# Mutating a nanobody against flagellar protein FliT

The target was flagellar protein FliT from *Aneurinibacillus aneurinilyticus*.

Target sequence: MNDHVDKKQLLLSMKEETSAQLHAVHAENVDEFLHRVEKCERITKLIDQLDSMGNKSEPAEEKEIKHIIKDILELREQITPLLEPLREKLRQRSVIERKQTIIHQGYGEEDTYHPSIFFDKKN

Starting nanobody, numbered sequentially along the chain: QVQLQESGGGLVQPGGSLRLSCAASGDISSIRAVGWYRQAPGHQRELVAVKLRINYEKYTESVKGRFTISRDNARKMVYLQMNSLKPEDTAVYYCNASLDLFGGPILDGYDYWGQGTQVTVSS

All structures and effects on binding here are computed, not measured, and may be mistaken.

## Step 1: L101I and F102Y

L101I and F102Y in CDR3 were predicted to diminish binding sharply and were dropped. The nanobody's Leu101 had rested on FliT's Thr44, and Phe102 on the target's Met14, Ile69, Ile72 and Leu73. No reliable complex emerged for the variant. Tyrosine's hydroxyl may be unwelcome among such hydrophobic residues, although isoleucine's different branching could also have mattered.

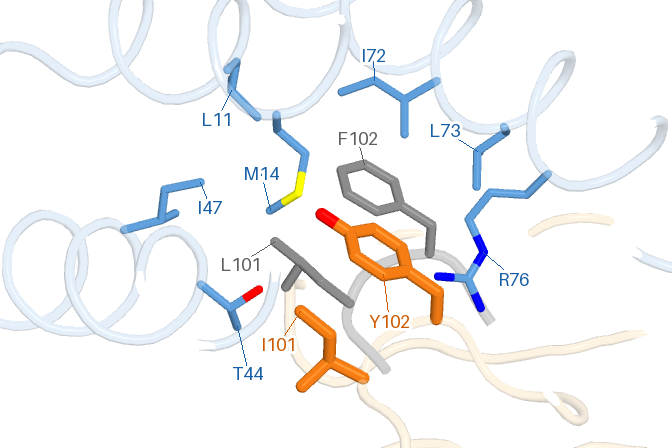
F102Y and L101I, old side chains in gray and new in orange, with target residues including Met14, Thr44 and Leu73 in blue. Dashes in these pictures mark polar contacts in a single prediction; the text goes by what most predictions agree on, which may be fewer bonds.

## Step 2: I54L and Y110R

With I54L in CDR2 and Y110R in CDR3, predicted affinity was higher, and this became the best design so far. Leu54 kept isoleucine's contact with FliT's Ile69. Tyr110 had touched the target's Val37, Glu41 and Lys122, whereas Arg110 formed a salt bridge with Glu41. The nanobody shifted, adding contacts to FliT's Arg76 through Phe102 and Gly104, while Asp108 switched from the target's Arg91 to Arg87. Neither mutation could be credited alone.

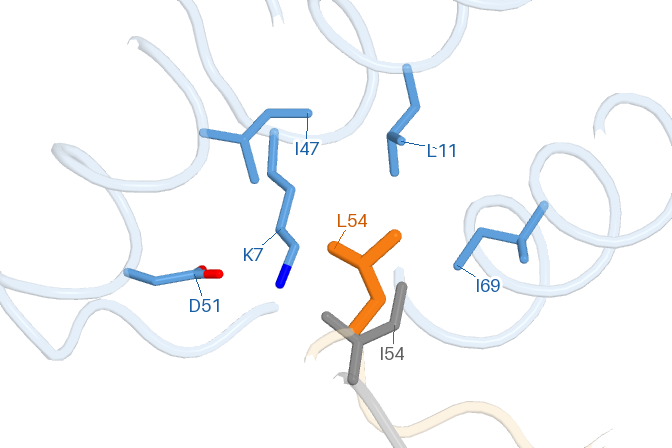
I54L beside target residues Leu11, Ile47 and Ile69.

## Step 3: Y56I, F102L, G104S and D108I

Y56I in CDR2, with F102L, G104S and D108I in CDR3, was computed to be strongly unfavorable and was discarded. In a shifted pose, Ile56 lost tyrosine's contacts with FliT's Lys70 and Leu73, and Leu102 no longer reached Met14 or Ile69. Ser104 kept the backbone hydrogen bond to the target's Arg76. Ile108 traded the Arg87 salt bridge for contacts with FliT's Ile102, His104 and Phe118, which apparently did not compensate.

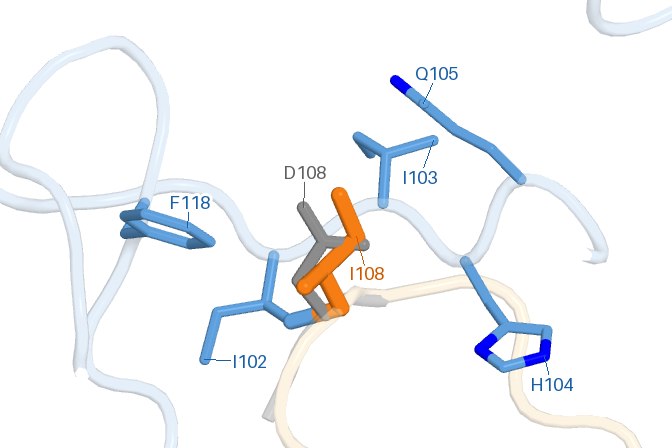
D108I near target residues Ile102, His104 and Phe118, with the old binder superimposed on the new pose.

## Step 4: F102Y and G103R

F102Y and G103R made a much poorer predicted binder, which was set aside. Its placement was too uncertain to read contacts from. Gly103 had hydrogen-bonded through its backbone to FliT's Arg76, so arginine here might have brought both crowding and charge repulsion. Tyr102 again added a polar group at a largely hydrophobic site.

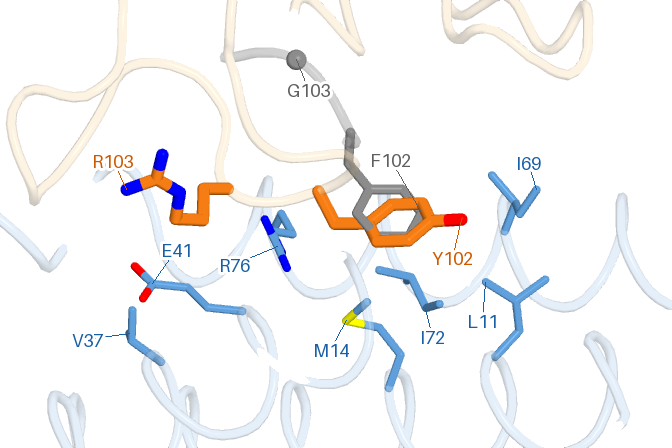
F102Y and G103R with target residues Met14, Glu41, Ile72 and Arg76.

## Step 5: V34M, L101R, G104N and I106P

Predicted affinity was far lower with V34M in CDR1 and L101R, G104N and I106P in CDR3, so none was kept. No dependable pose was found. Val34 had lacked a stable target contact, but Leu101 had covered FliT's Thr44 and Ile47, Gly104 had bonded to Arg76, and Ile106 had lain against Phe33, Arg76 and Leu83. A charge at 101 or a stiffer loop could have disrupted this arrangement.

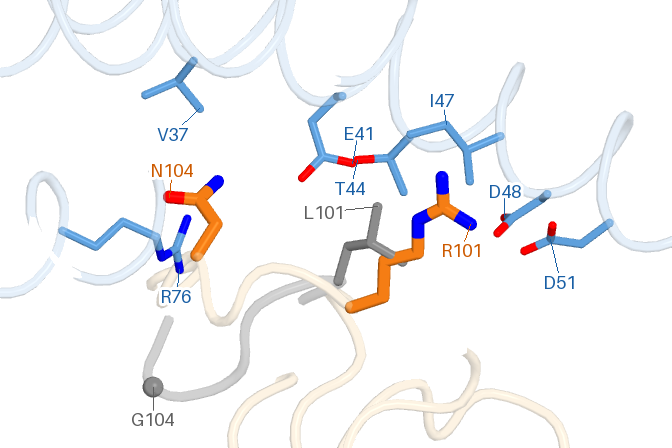
G104N and L101R, overlaid on the earlier design's pose, near target residues Thr44, Ile47 and Arg76.

## Step 6: L54N and Y56G

The CDR2 pair L54N and Y56G was predicted to weaken binding greatly and was rejected. Leu54 had touched FliT's Ile69, and the ring of Tyr56 had spanned Lys66, Ile69, Lys70 and Leu73 along a target helix. The variant could not be placed with certainty, plausibly because polar asparagine and a glycine with no side chain offered little to that surface.

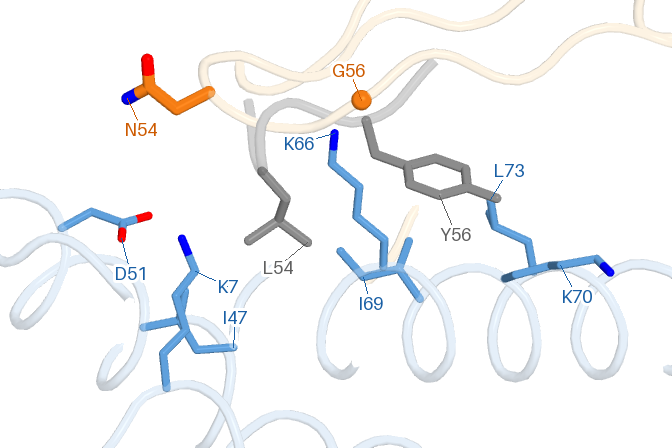
L54N and Y56G, overlaid on the earlier design's pose, facing target residues Lys66, Ile69, Lys70 and Leu73.

## Step 7: L101M and I106P

L101M with I106P was computed to be unfavorable, leaving the best design so far unchanged. Met101 preserved leucine's contacts with FliT's Thr44 and Ile47. Pro106 lost isoleucine's packing and its backbone hydrogen bond to the target's Arg87. That made proline, which restricts backbone shape, the likelier cause.

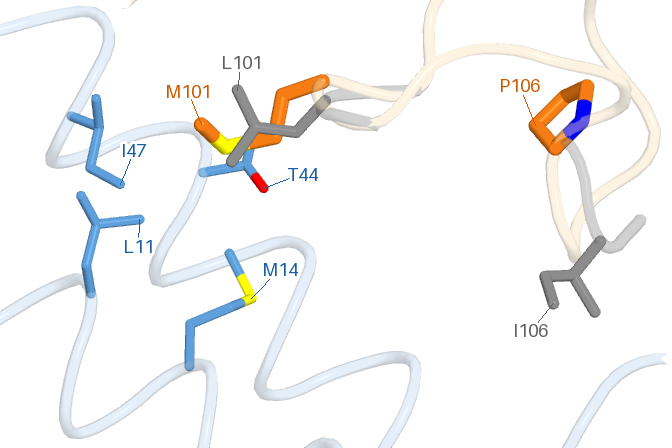
I106P and L101M with target residues Met14, Thr44 and Ile47, the old binder superimposed on the new pose.

## Step 8: L54I, L101M, I106L and R110Y

L54I, L101M, I106L and R110Y left predicted affinity about the same and were not adopted. Ile54 and Met101 kept their predecessors' contacts. Leu106 retained only the backbone bond to FliT's Arg87, and Tyr110 replaced the Glu41 salt bridge with a hydrogen bond and packing. The nanobody's Leu107 gained the target's Phe33 and Leu90, and Asp108 paired with Arg91, but Phe102 lost Ile69 and Gly104 lost Arg76. Gains and losses may have canceled.

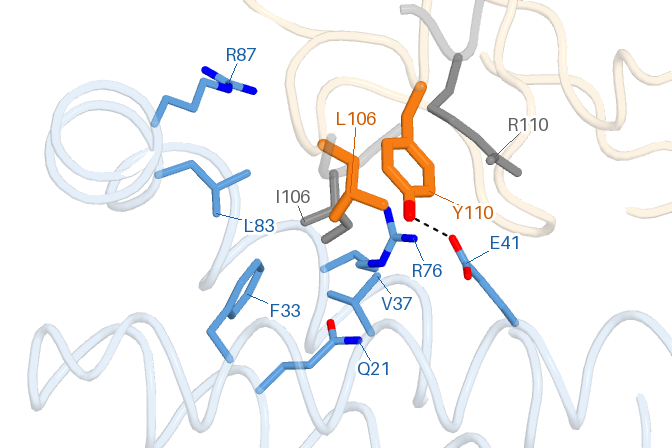
I106L and R110Y among target residues Phe33, Glu41, Arg76 and Arg87.

## Step 9: L52I, Y56T, F102Y and R110K

The variant carrying L52I, Y56T, F102Y and R110K was a far poorer predicted binder and went no further. It had no trustworthy pose. Leu52 in CDR2 had only grazed FliT's Ile69, and lysine kept the charge that had paired Arg110 with the target's Glu41. Suspicion therefore fell more on the small Thr56 and the hydroxyl of Tyr102.

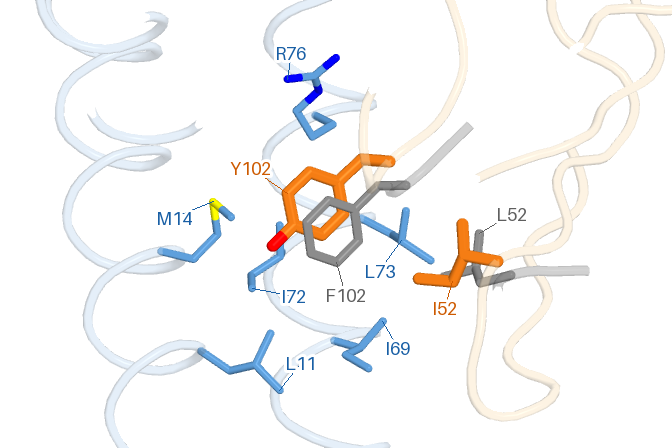
F102Y and L52I near target residues Met14, Ile69 and Leu73.

## Step 10: L52G, L54F, Y56W and L101Y

Together, L52G, L54F, Y56W and L101Y were predicted to diminish binding heavily and were discarded. The pose moved. Gly52 made no lasting contact, and Trp56 kept FliT's Ile69 and Leu73 but lost Lys66 and Lys70. Phe54 additionally reached the target's Lys7, and Tyr101 added a hydrogen bond to Asp48. The contacts did not explain so large a drop, though the bulkier rings may have fitted poorly.

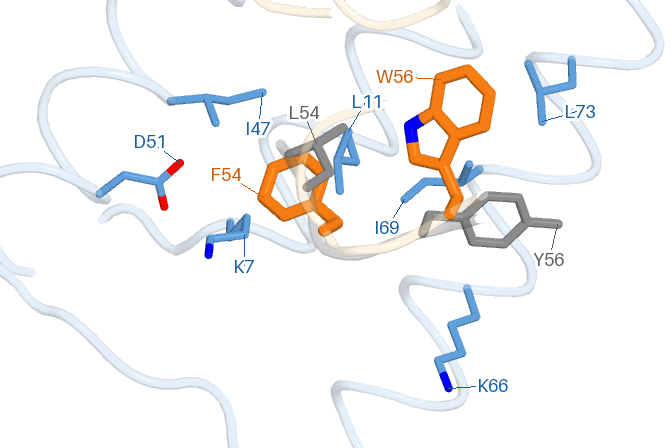
L54F and Y56W beside target residues Lys7, Lys66, Ile69 and Leu73.

## Step 11: N55Q, K58L, F102L and D108G

N55Q and K58L in CDR2, with F102L and D108G, gave much lower predicted affinity and were dropped. Gln55 lost a faint contact with FliT's Lys66. Leu58 and Gly108 gave up salt bridges to the target's Glu77 and Arg87, with Leu58 touching Lys66 and Ile69 instead. Leu102 fell short of FliT's Met14, and as the nanobody shifted, Tyr56 slid off Lys70 and Leu73. Both charge pairing and packing seemed to suffer.

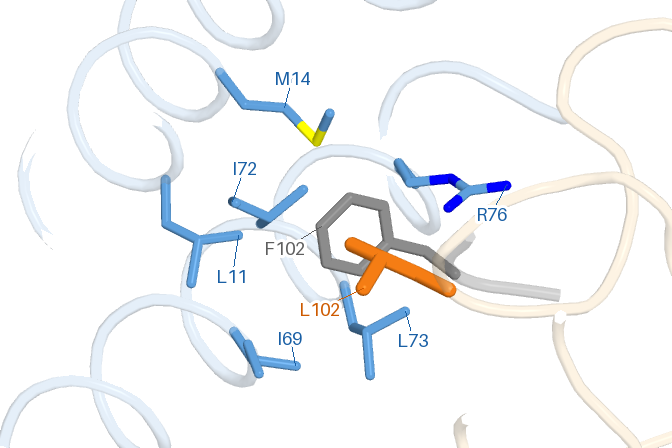
F102L among target residues Met14, Ile69, Ile72 and Leu73.

## Step 12: S30N, N55D, I106L and R110Y

S30N in CDR1, with N55D, I106L and R110Y, was predicted to boost binding, and the variant became the best design so far. Position 30 still had no stable target contact. Asp55 only brushed FliT's Lys66, though its negative charge may have suited that neighbor.

Leu106 kept the target's Arg76 and Arg87 but released Phe33 and Leu83, while Tyr110 lay against Val37 and hydrogen-bonded to Glu41 in place of the salt bridge. As in step 8, Leu107 gained FliT's Phe33 and Leu90, Asp108 paired with Arg91, and Gly104 lost Arg76. This time Phe102 held on to Ile69. The shared I106L and R110Y probably rearranged the loop, but the benefit could not be assigned to them alone.

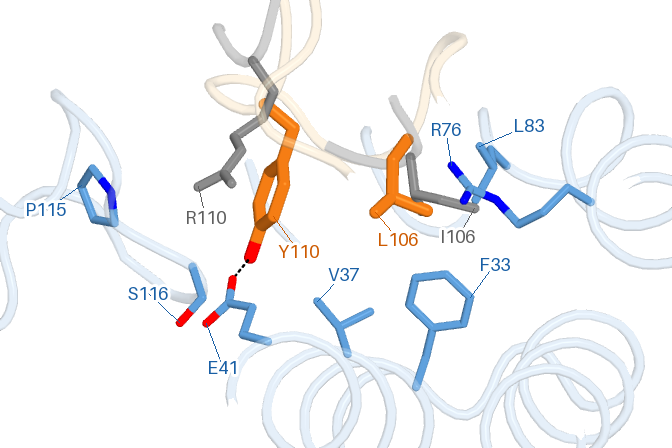
I106L and R110Y with target residues Phe33, Val37, Glu41 and Arg76.

## Step 13: L54I and Y110K

L54I and Y110K produced a poorer predicted binder and were not retained. Ile54 still touched FliT's Ile69 and also reached Lys7. Lys110 formed a salt bridge with the target's Glu41 but lost the ring's packing on Val37. Although Gly104 regained Arg76, the nanobody's Leu106, Leu107 and Asp108 let go of Arg87, Leu90 and Arg91, respectively. Tyrosine may have helped position this stretch of CDR3.

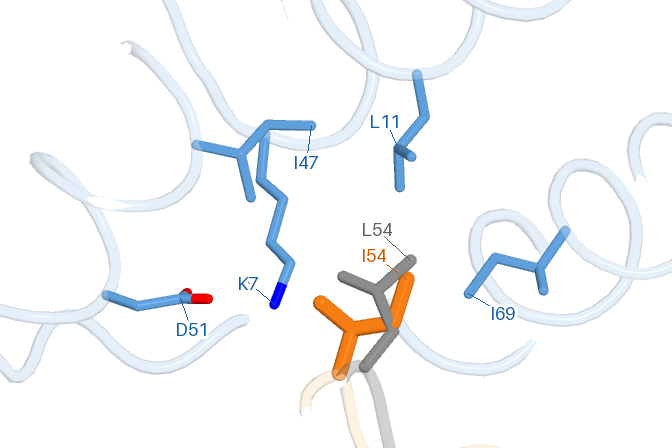
L54I near target residues Lys7, Ile47 and Ile69.

## Step 14: Y56F, L101F, L106I and L107F

The combination of Y56F, L101F, L106I and L107F was computed to be very unfavorable and was rejected. Phe56 kept tyrosine's contacts, Phe101 added FliT's Leu11 and Ile69, and Phe107 added Val37. Ile106 reached the target's Phe33 but lost the Arg87 bond. Elsewhere, Leu54 left FliT's Ile69 and Asp108 left Arg91. The larger rings may have displaced their neighbors, though the contacts only partly explained the decline.

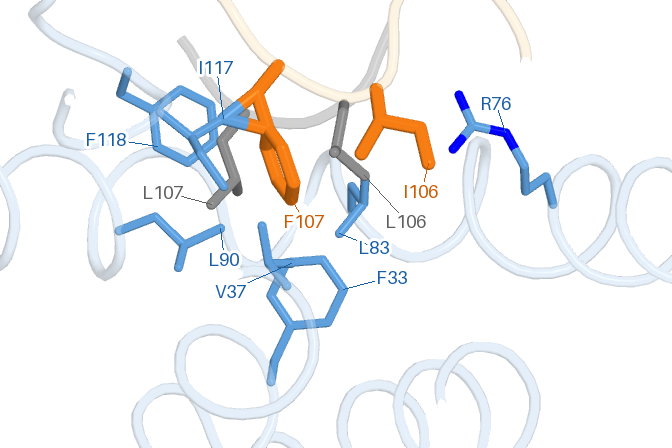
L107F and L106I beside target residues Phe33, Val37, Arg76 and Leu90.

## Step 15: R32L and L52F

Predicted affinity fell steeply with R32L in CDR1 and L52F in CDR2, and both were discarded. No convincing complex was obtained. Arg32 had rested on FliT's Thr44 and formed a salt bridge with Asp48, which leucine cannot do. Leu52 had only skimmed the target's Ile69 and Leu73, but there may have been no room for a ring.

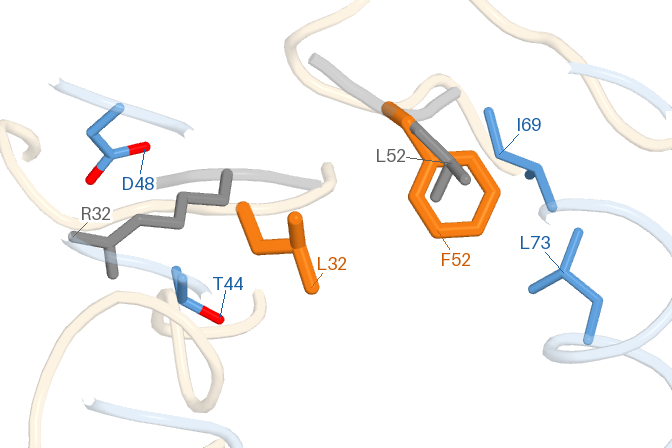
R32L and L52F, overlaid on the earlier design's pose, with target residues Thr44, Asp48, Ile69 and Leu73.

## Step 16: L54K, F102I, L106F and D108S

L54K, F102I, L106F and D108S yielded a much poorer predicted binder, which was not kept. Its pose remained unresolved. Lys54 put a charge where leucine had met FliT's Ile69, Ile102 removed the ring from the hydrophobic patch, Phe106 added bulk near the target's Arg76, and Ser108 removed the charge paired with Arg91. Any of these could have contributed.

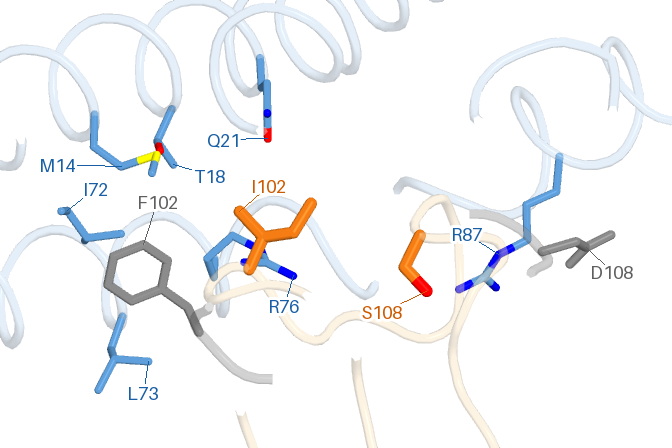
F102I and D108S, overlaid on the earlier design's pose, near target residues Met14, Leu73 and Arg87.

## Step 17: L107D and Y110Q

L107D and Y110Q were predicted to diminish binding greatly and were dropped. Asp107 abandoned FliT's Phe33 and Leu90, instead hydrogen-bonding to the target's Ser116 and the backbone of Ile117. Gln110 held none of tyrosine's contacts, and Asp108 lost FliT's Arg91. The new polar bonds seemed a poor substitute for the lost packing.

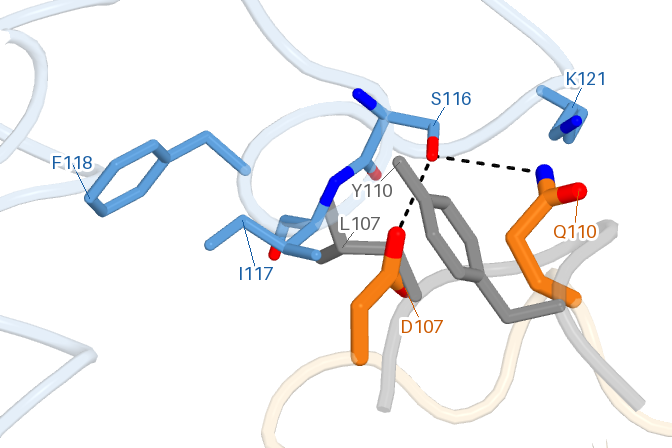
L107D and Y110Q with target residues Ser116, Ile117 and Phe118, the old binder superimposed on the new pose.

## Step 18: Y56R, L101V, L106I and G109K

Y56R, L101V, L106I and G109K were computed to be strongly unfavorable and were set aside. The variant had no reliable placement. Arg56 might have been repelled by FliT's Lys66 and Lys70, and the shorter Val101 might have missed Thr44 and Ile47. Ile106 altered the branching near the target's Arg76, while Lys109 replaced a flexible glycine that had no stable target contact.

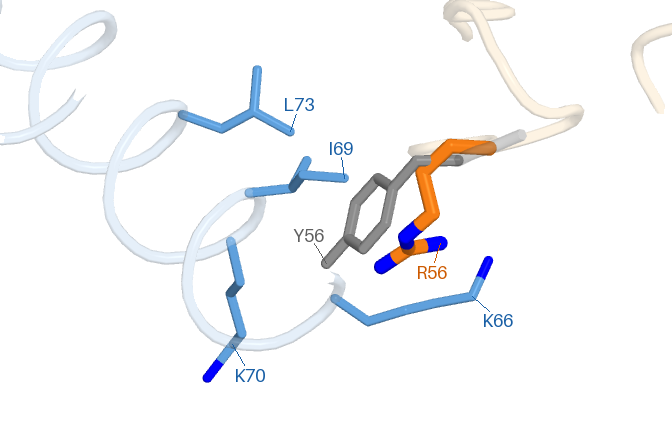
Y56R, overlaid on the earlier design's pose, facing target residues Lys66, Ile69, Lys70 and Leu73.

## The final design

The best design overall came from step 12. It carried S30N, I54L, N55D and I106L, with position 110 back to its original tyrosine. Its predicted affinity was far higher than that of the starting nanobody, and its interface was modelled with confidence.

Final sequence: QVQLQESGGGLVQPGGSLRLSCAASGDISNIRAVGWYRQAPGHQRELVAVKLRLDYEKYTESVKGRFTISRDNARKMVYLQMNSLKPEDTAVYYCNASLDLFGGPLLDGYDYWGQGTQVTVSS

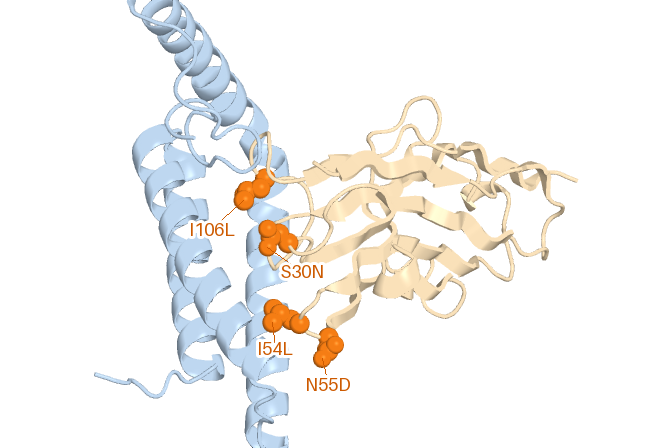
The whole final complex, with FliT in pale blue, the nanobody in pale orange and side chains that differ from the start as orange spheres.

## What FliT wants from a binder

The predictions favored Phe102 against FliT's Met14, Ile69, Ile72 and Leu73, and Tyr56 along the target helix from Lys66 to Leu73. Every variant that replaced either was a far poorer predicted binder, although always with other mutations present. Around these rings, they favored medium-sized hydrophobic side chains: Leu54 on the target's Ile69, Leu101 on Thr44 and Ile47, Leu106 on Arg76, and Leu107 on Phe33 and Leu90.

Complementary charges accompanied this packing. The nanobody's Arg32 and Arg53 paired with FliT's Asp48, Lys58 with Glu77, Asp100 with Arg76, and Asp108 with Arg91. Position 110 needed a partner for the target's Glu41. Arginine served in one improved design, while the final tyrosine also covered Val37.

The predictions argued against charges at the hydrophobic positions, proline at 106, added bulk at 52, 54 or 101, and removing salt bridges. They also favored keeping Gly103, whose backbone bonded to FliT's Arg76. Since no mutation was tested alone, these preferences remain inferences from combinations.